Designing a minibinder against the phosphatase SixA

The target is the phosphohistidine phosphatase SixA from Brumimicrobium, or possibly one domain of it. Its binding site is built mostly from loops, with charged, polar and hydrophobic side chains.

Target sequence: MKLYLLRHGEAYDSSSTGKDFDRELTDHGVEQVNQIKKRLENEASEAEFCVFCSSASRTKQTYEIIAPSLSISSISFLKEMYLADHTYMLNFLWNNEHQDDTVLLIGHNNGLSDLASYLLDQKIVLPTSGLLIIDFPELKNLSDIGLGTGVEVSKCFPE

The binder has 64 residues and faces the site with its first and third helices.

Starting sequence: MSEKFIKQFKKLLEQFREEFPDFDEEIEKEMEKAFKEFLKQGKGNADDLIEFMYQKHRKVLRRR

Predicted structure:
């Protein structure tokens, strides 16, 4: 089974409200995410996705760009995913009941990078719009994921 | 690159002061310490700095 980790695209360093939650993608960020969209068209055509997305503006915008390229069984926008650390995300995945679907997390650093590093047991740093695809060949469901149980299948780190 | 990050950090401190009413000198010192830690990593864009600092701020608040 596979886990997809996607960090939002590049965002402006401020927002009209003054809140980090409301920062939006730059034009470059949109271009980064369009590269991910094209990659997903080629690599994700057979999967049904259960998507968990941070409810921040920049992560929602990232989702909206890639969504047409995915077959999506469910989408959840979760404030709890906003700047979540890797421990929160591990517990979230352990309690996930969507066993037949591929899971996609759309979120932020450093939580996503720390989660990837833990699952692969090596240092991973996702850039903005970084996509990482992790397989768990010896596991039947996400409730069993742990240190070093993942294998990197694919990555796309747009400039 | 350090000069660009220094300018971004100063802007971010002002944003913290406006966004978080309880932001004080003790928290600011922790943020300065975290910024020095970020610079030792030697790479990143504005999103990397901002998200690093917001996560550090959350950790500092949890210790209070």
């Amino acid at each position: 089974m596979k886990l997809y980790l996607l960090r939002h695209g590049e965002a402006y360093d401020s927002s009209s409200t003054g809140k980090d939650f409301d920062r939006e993608l730059t034009d470059h960020g949109v271009e980064q995410v369009n590269q991910i969209k094209k990659r997903l068209e080629n690599e994700a055509s057979e999967a049904e996705f259960c998507v968990f997305c941070s409810s921040a503006s920049r992560t929602k915008q990232t989702y909206e760009i890639i969504a047409p390229s995915l077959s999506i069984s469910s989408i959840s926008f979760l404030k709890e995913m906003y700047l979540a650390d890797h421990t929160y995300m591990l517990n979230f995945l352990w309690n996930n009941e969507h066993q037949d679907d591929t899971v996609l997390l759309i979120g932020h650093n450093n939580g996503l990078s720390d989660l990837a590093s833990y699952l692969l047991d090596q240092k991973i740093v996702l850039p903005t719009s970084g996509l990482l695809i992790i397989d768990f060949p010896e596991l039947k469901n996400l409730s069993d994921i742990g240190l070093g149980t993942g294998v990197e299948v694919s990555k796309c780190f747009p400039e | 690159m350090s000069e660009k990050f220094i300018k971004q950090f100063k802007k971010l401190l002002e944003q913290f002061r406006e966004e978080f009413p309880d932001f004080d000198e003790e928290i600011e010192k922790e943020m300065e310490k975290a910024f020095k830690e970020f610079l030792k990593q030697g790479k990143g864009n504005a999103d990397d700095l901002i998200e690093f600092m917001y996560q550090k701020h959350r950790k500092v608040l949890r210790r209070r």

All structures and effects here are computed, and none has been confirmed by experiment. Each variant is made from, and compared with, the current lead, initially the starting design. Mutations always refer to the binder.

1. F52Y/Y54I, in helix 3, is computed to be unfavorable. Binder position 52 only grazes target N110 with either ring, and I54 rests against target D20 and L83 as the tyrosine did. The contacts offer no clear explanation, and the starting design remains the lead.

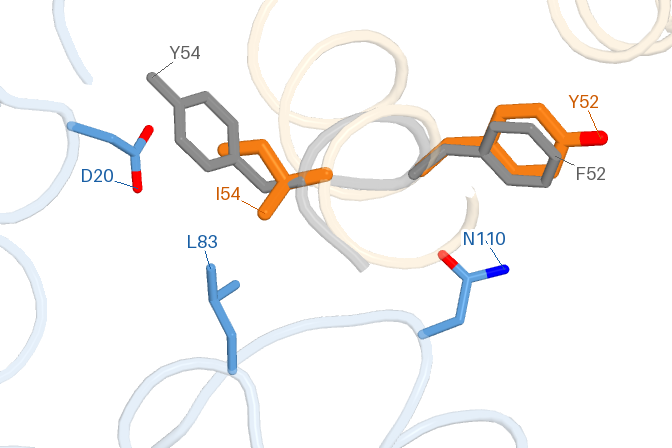
F52Y/Y54I beside target D20, L83 and N110, with old side chains in gray, new ones in orange and target residues in blue. Here and below, any dashes link polar atoms that lie close in one sampled model; the discussion ignores those that don't recur across predictions.

2. Q55T/R62H, also in helix 3, leaves predicted binding essentially unchanged. The shorter threonine gives up the glutamine's hydrogen bonds to the target backbone at L83 and N110, while histidine loses the arginine's salt bridge to target D85. Neither interaction appears essential, but the variant is not adopted.

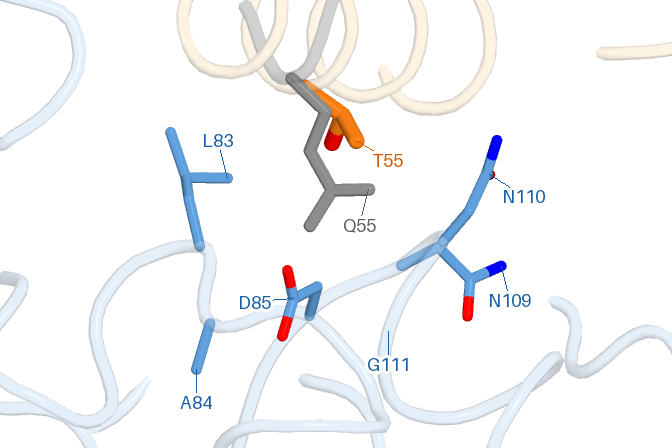
Q55T near target L83, N109 and N110.

3. With E51P/Q55N, predicted binding is sharply reduced, and no reliable complex emerges. In the lead, binder E51 forms salt bridges with target R7 and R58, and hydrogen bonds with target H8, H108 and the N109 backbone. Proline can supply none of these and may distort helix 3, although Q55N could also contribute.

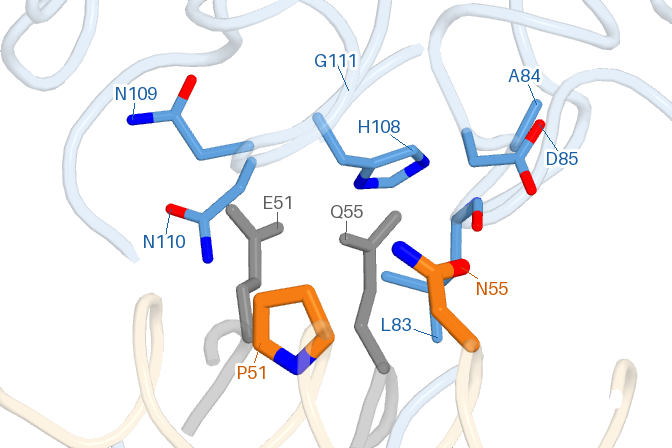
E51P/Q55N near target L83, H108, N109 and N110.

4. D47L/Y54D is predicted to be severely damaging. The binder's placement becomes uncertain, so only the old contacts can guide us. Leucine cannot reproduce binder D47's salt bridge to target R23, and position 54 now puts an acid where it would face target D20. Either could explain the loss.

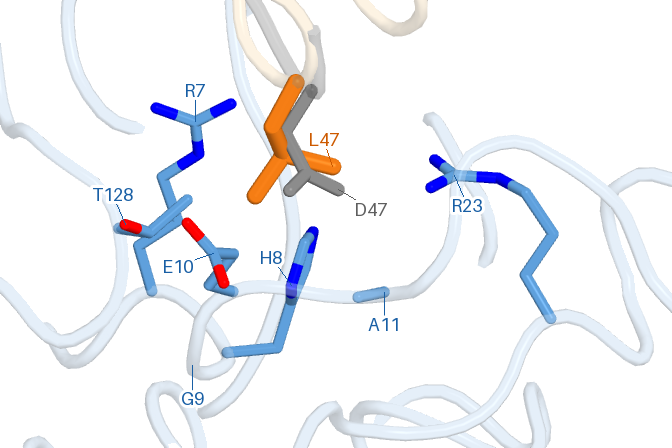
D47L, laid onto the earlier design's pose, with target R7, H8, A11 and R23.

5. The modelled interface deteriorates badly with D48A/Q55N, which yields no dependable binding mode. Alanine removes binder D48's salt bridge to target R7. Variant 2 suggests that the hydrogen bonds of binder Q55 are dispensable, so the lost charge is a plausible cause, but asparagine at 55 is not tested alone.

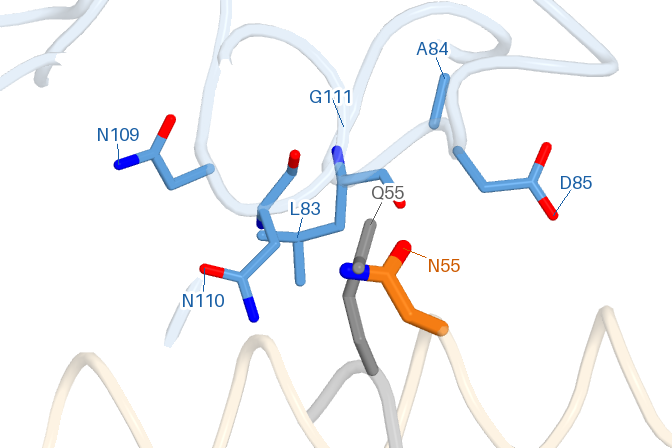
Q55N beside target L83, D85 and N110.

6. E19R/E51Q is predicted to weaken binding greatly, leaving the binder's position unresolved. Glutamine keeps the shape of binder E51 but lacks the charge that pairs with target R7 and R58. In helix 1, arginine replaces an acid lying against target K19, so repulsion there may add to the damage.

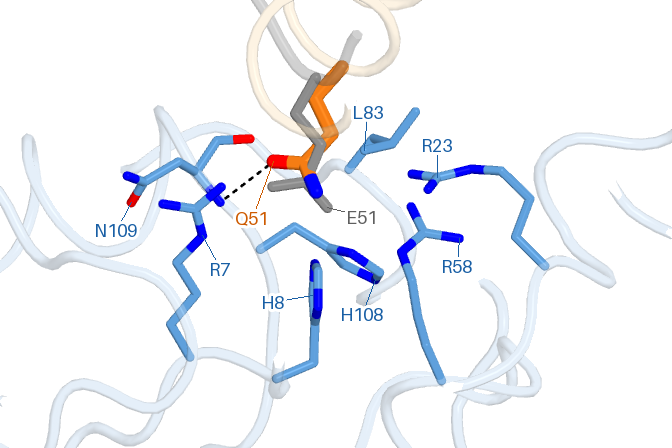
E51Q among target R7, H8, R58 and H108.

7. N45A/R58F is computed to be strongly unfavorable. Binder N45, in a loop, loses only a glancing contact with target T128. Binder F58 lies against target Y82 and L83 but cannot hydrogen bond to their backbone as arginine did, which may matter more. Binder D47 also slips away from target H8. The starting design is still the lead.

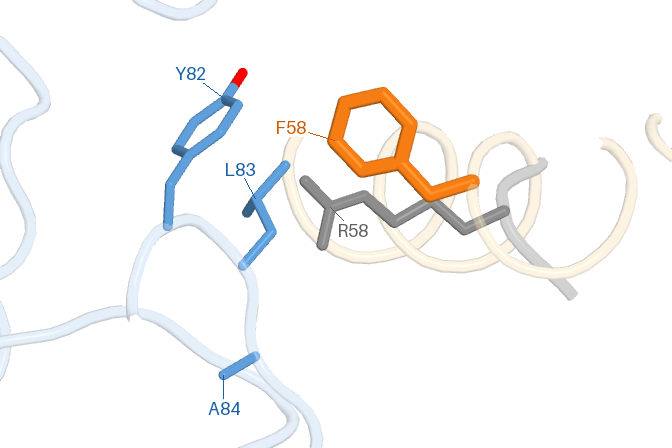
R58F next to target Y82, L83 and A84.

8. For A46E/I50D, predicted binding is greatly reduced, with no trustworthy complex to inspect. In the lead, binder A46 skims target D13, and binder I50 rests against target D13 and R23, both from helix 3. Two new acids beside D13 probably repel it, and the isoleucine's packing surface is gone too.

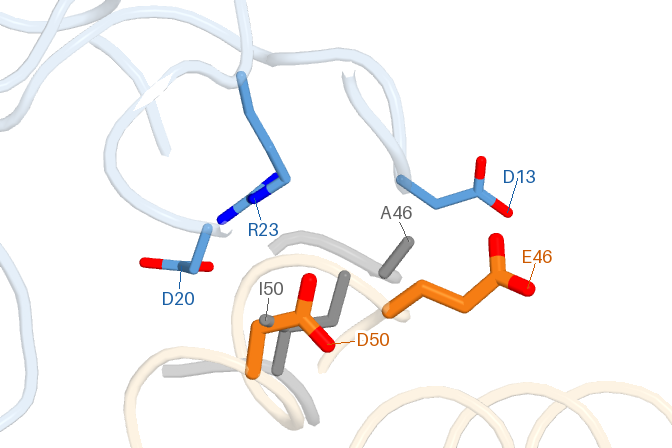
A46E/I50D near target D13, D20 and R23.

9. Q55Y/R58K is predicted to strengthen binding. Binder Y55 trades the glutamine's hydrogen bonds for ring contact with target D85 and N110. Binder K58 still touches target L83 and keeps the hydrogen bond to the Y82 backbone, though not the one to L83. Elsewhere, binder E19 gains a hydrogen bond to the target D20 backbone, while binder D47 loses its salt bridge to target R23 and nears the acidic E10 and D13. The broader surface at 55 may help, but the credit belongs to the pair. This becomes the current lead.

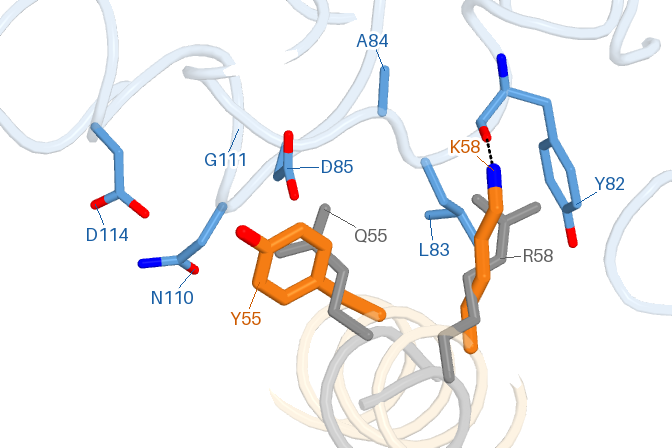
Q55Y/R58K with target Y82, L83, D85 and N110.

10. Y54R/K58E is predicted to be highly damaging and is set aside. Binder R54 gains a salt bridge to target D20, and binder K11 and Q15 engage target D13. However, binder E58 cannot donate the lysine's hydrogen bond to the target Y82 backbone, and binder K43 approaches the like charge of target K123. These costs apparently outweigh the gains.

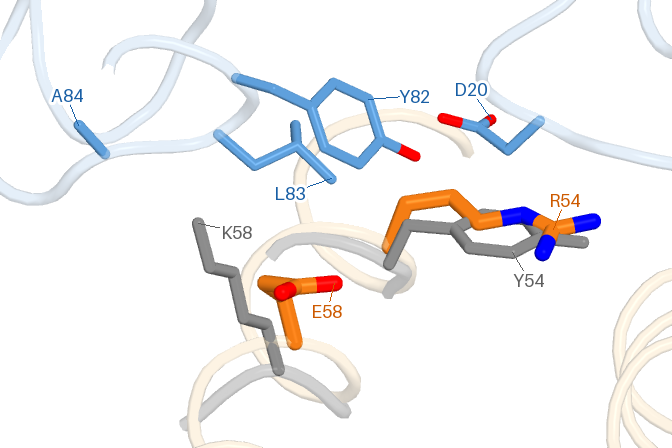
Y54R/K58E beside target D20, Y82 and L83.

11. E51K/Y55F causes the modelled interface to deteriorate drastically, and the binder finds no convincing placement. Lysine reverses the charge facing target R7 and R58, probably turning attraction into repulsion. The other mutation removes just a hydroxyl from the ring that lay against target D85 and N110.

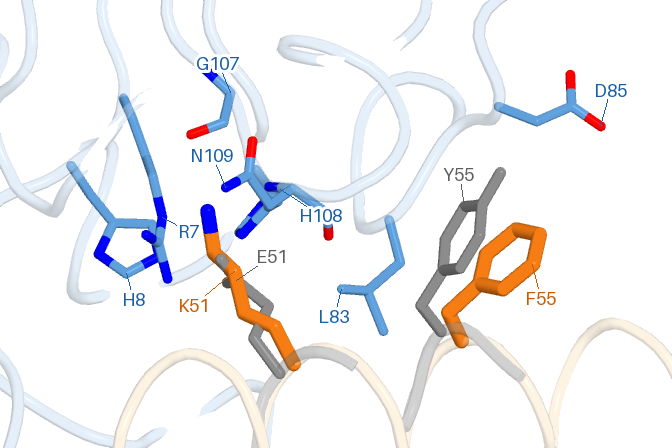
E51K/Y55F, laid onto the earlier design's pose, with target R7, H8, D85 and H108.

12. E19D/R62A is predicted to be tolerated, without a gain, so the lead stays. The shorter binder D19 loses the hydrogen bond to the target D20 backbone and only brushes K19. Alanine removes the salt bridge to target D85, which again seems dispensable. Binder D47 recovers its pairing with target R23, which may offset these losses.

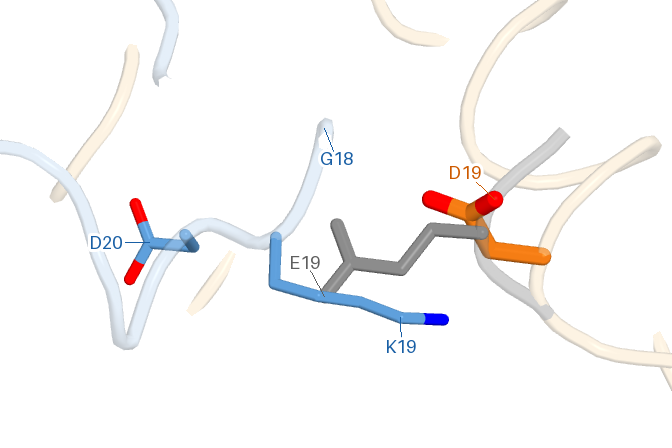
E19D near target G18, K19 and D20.

13. Predicted binding is much reduced by K58W/R62W, and the variant is dropped. Binder W58 loses the hydrogen bond to the target Y82 backbone and hardly reaches L83, while binder W62 makes no lasting contact. A new salt bridge from binder K59 to target D85 does not compensate. Since other replacements at 62 are tolerated, position 58 is the likelier cause.

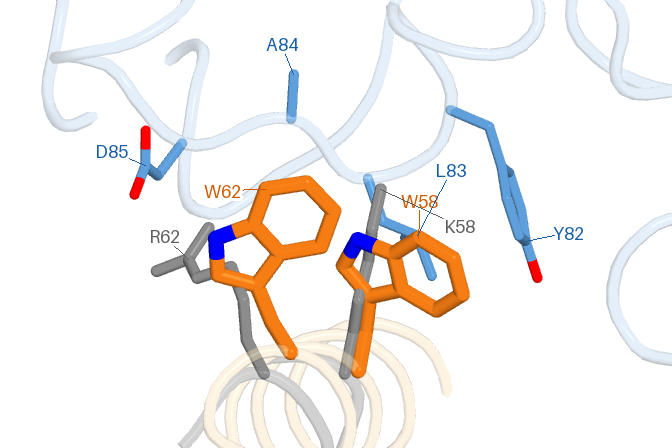
K58W/R62W alongside target Y82, L83 and D85.

14. Y55F/K59Q leaves predicted binding about the same and does not replace the lead. Phenylalanine covers target D85 and N110 as tyrosine did, and binder position 59 stays at the fringe of D85. The hydroxyl thus seems unnecessary, which points to E51K as the problem in variant 11.

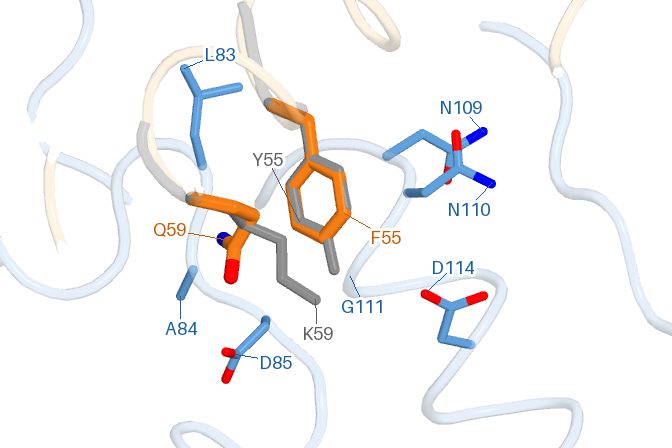
Y55F/K59Q near target D85, N109 and N110.

15. D47L/E51S is computed to be very unfavorable, and no credible complex forms. Leucine removes an acid close to target E10 and D13, which might seem helpful. But serine is neutral and probably too short to bridge the target's arginines and histidines as E51 does. D47L also occurs in variant 4, so it may share the blame.

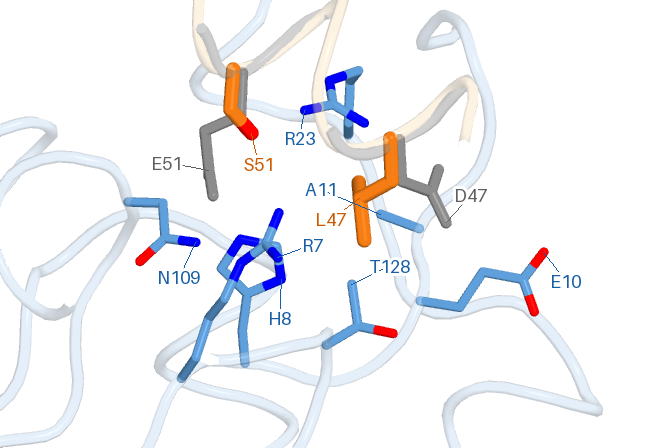
D47L/E51S, laid onto the earlier design's pose, with target R7, H8, E10 and N109.

16. With A34Y/Y54H, the modelled interface improves. Binder position 34, in helix 2, has no persistent target contact before or after, and H54 sits against target D20 as tyrosine did. Binder K11 gains a salt bridge to target D13 and binder Q15 a hydrogen bond to its backbone, while binder D47 no longer crowds it. A small shift in the binder's seating may be responsible, though the D13 bonds also appear in variant 10 and cannot guarantee a gain. Both mutations are kept.

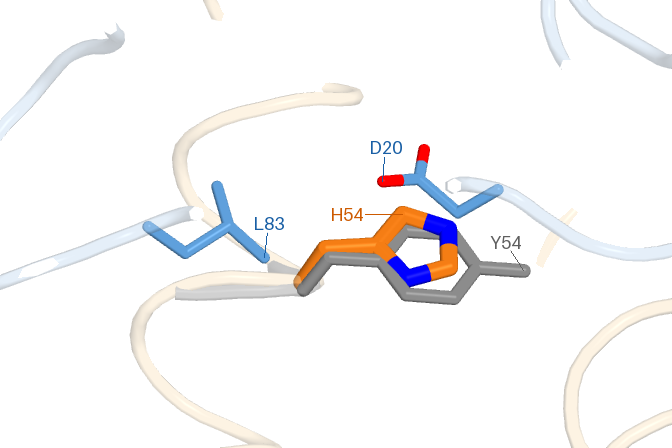
Y54H beside target D20 and L83.

Variant 16 is the best design overall. It carries A34Y/Y54H/Q55Y/R58K, its modelled interface is well defined, and its predicted binding is far better than that of the starting design.

Final sequence: MSEKFIKQFKKLLEQFREEFPDFDEEIEKEMEKYFKEFLKQGKGNADDLIEFMHYKHKKVLRRR

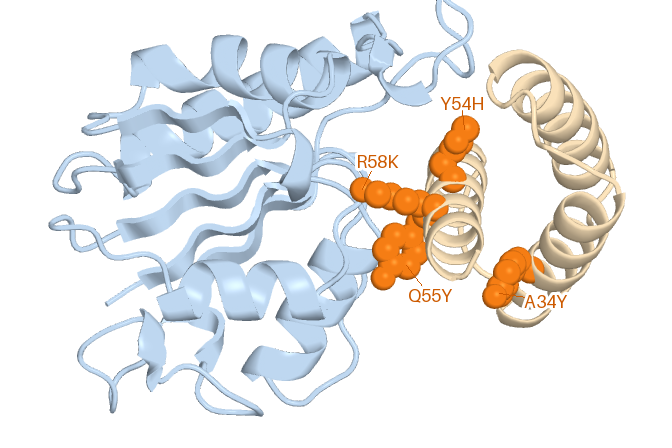
The final complex, with the target in pale blue, the binder in pale orange and side chains that differ from the start as orange spheres.

For this target, the predictions favor an acidic anchor on binder helix 3. Binder E51 engages target R7, H8, R58 and H108, and binder D48 adds a salt bridge to R7. Every variant that replaces either acid loses its modelled binding mode, as do those replacing binder D47 or I50, although each carries a second mutation.

Around this anchor, the predictions favor a hydrophobic binder residue at 50 against target D13, histidine at 54 against target D20, and tyrosine or phenylalanine at 55 over target D85 and N110. Binder position 58 appears to need a long, basic hydrogen bond donor for the target Y82 backbone. Helix 1 adds polar contacts through binder K11, Q15 and E19, while binder positions 59 and 62 look more permissive. The changes to avoid, on these predictions, are removing or reversing the charge at binder 48 or 51, adding acids beside target D13 or D20, and placing an aromatic or acidic side chain at binder 58.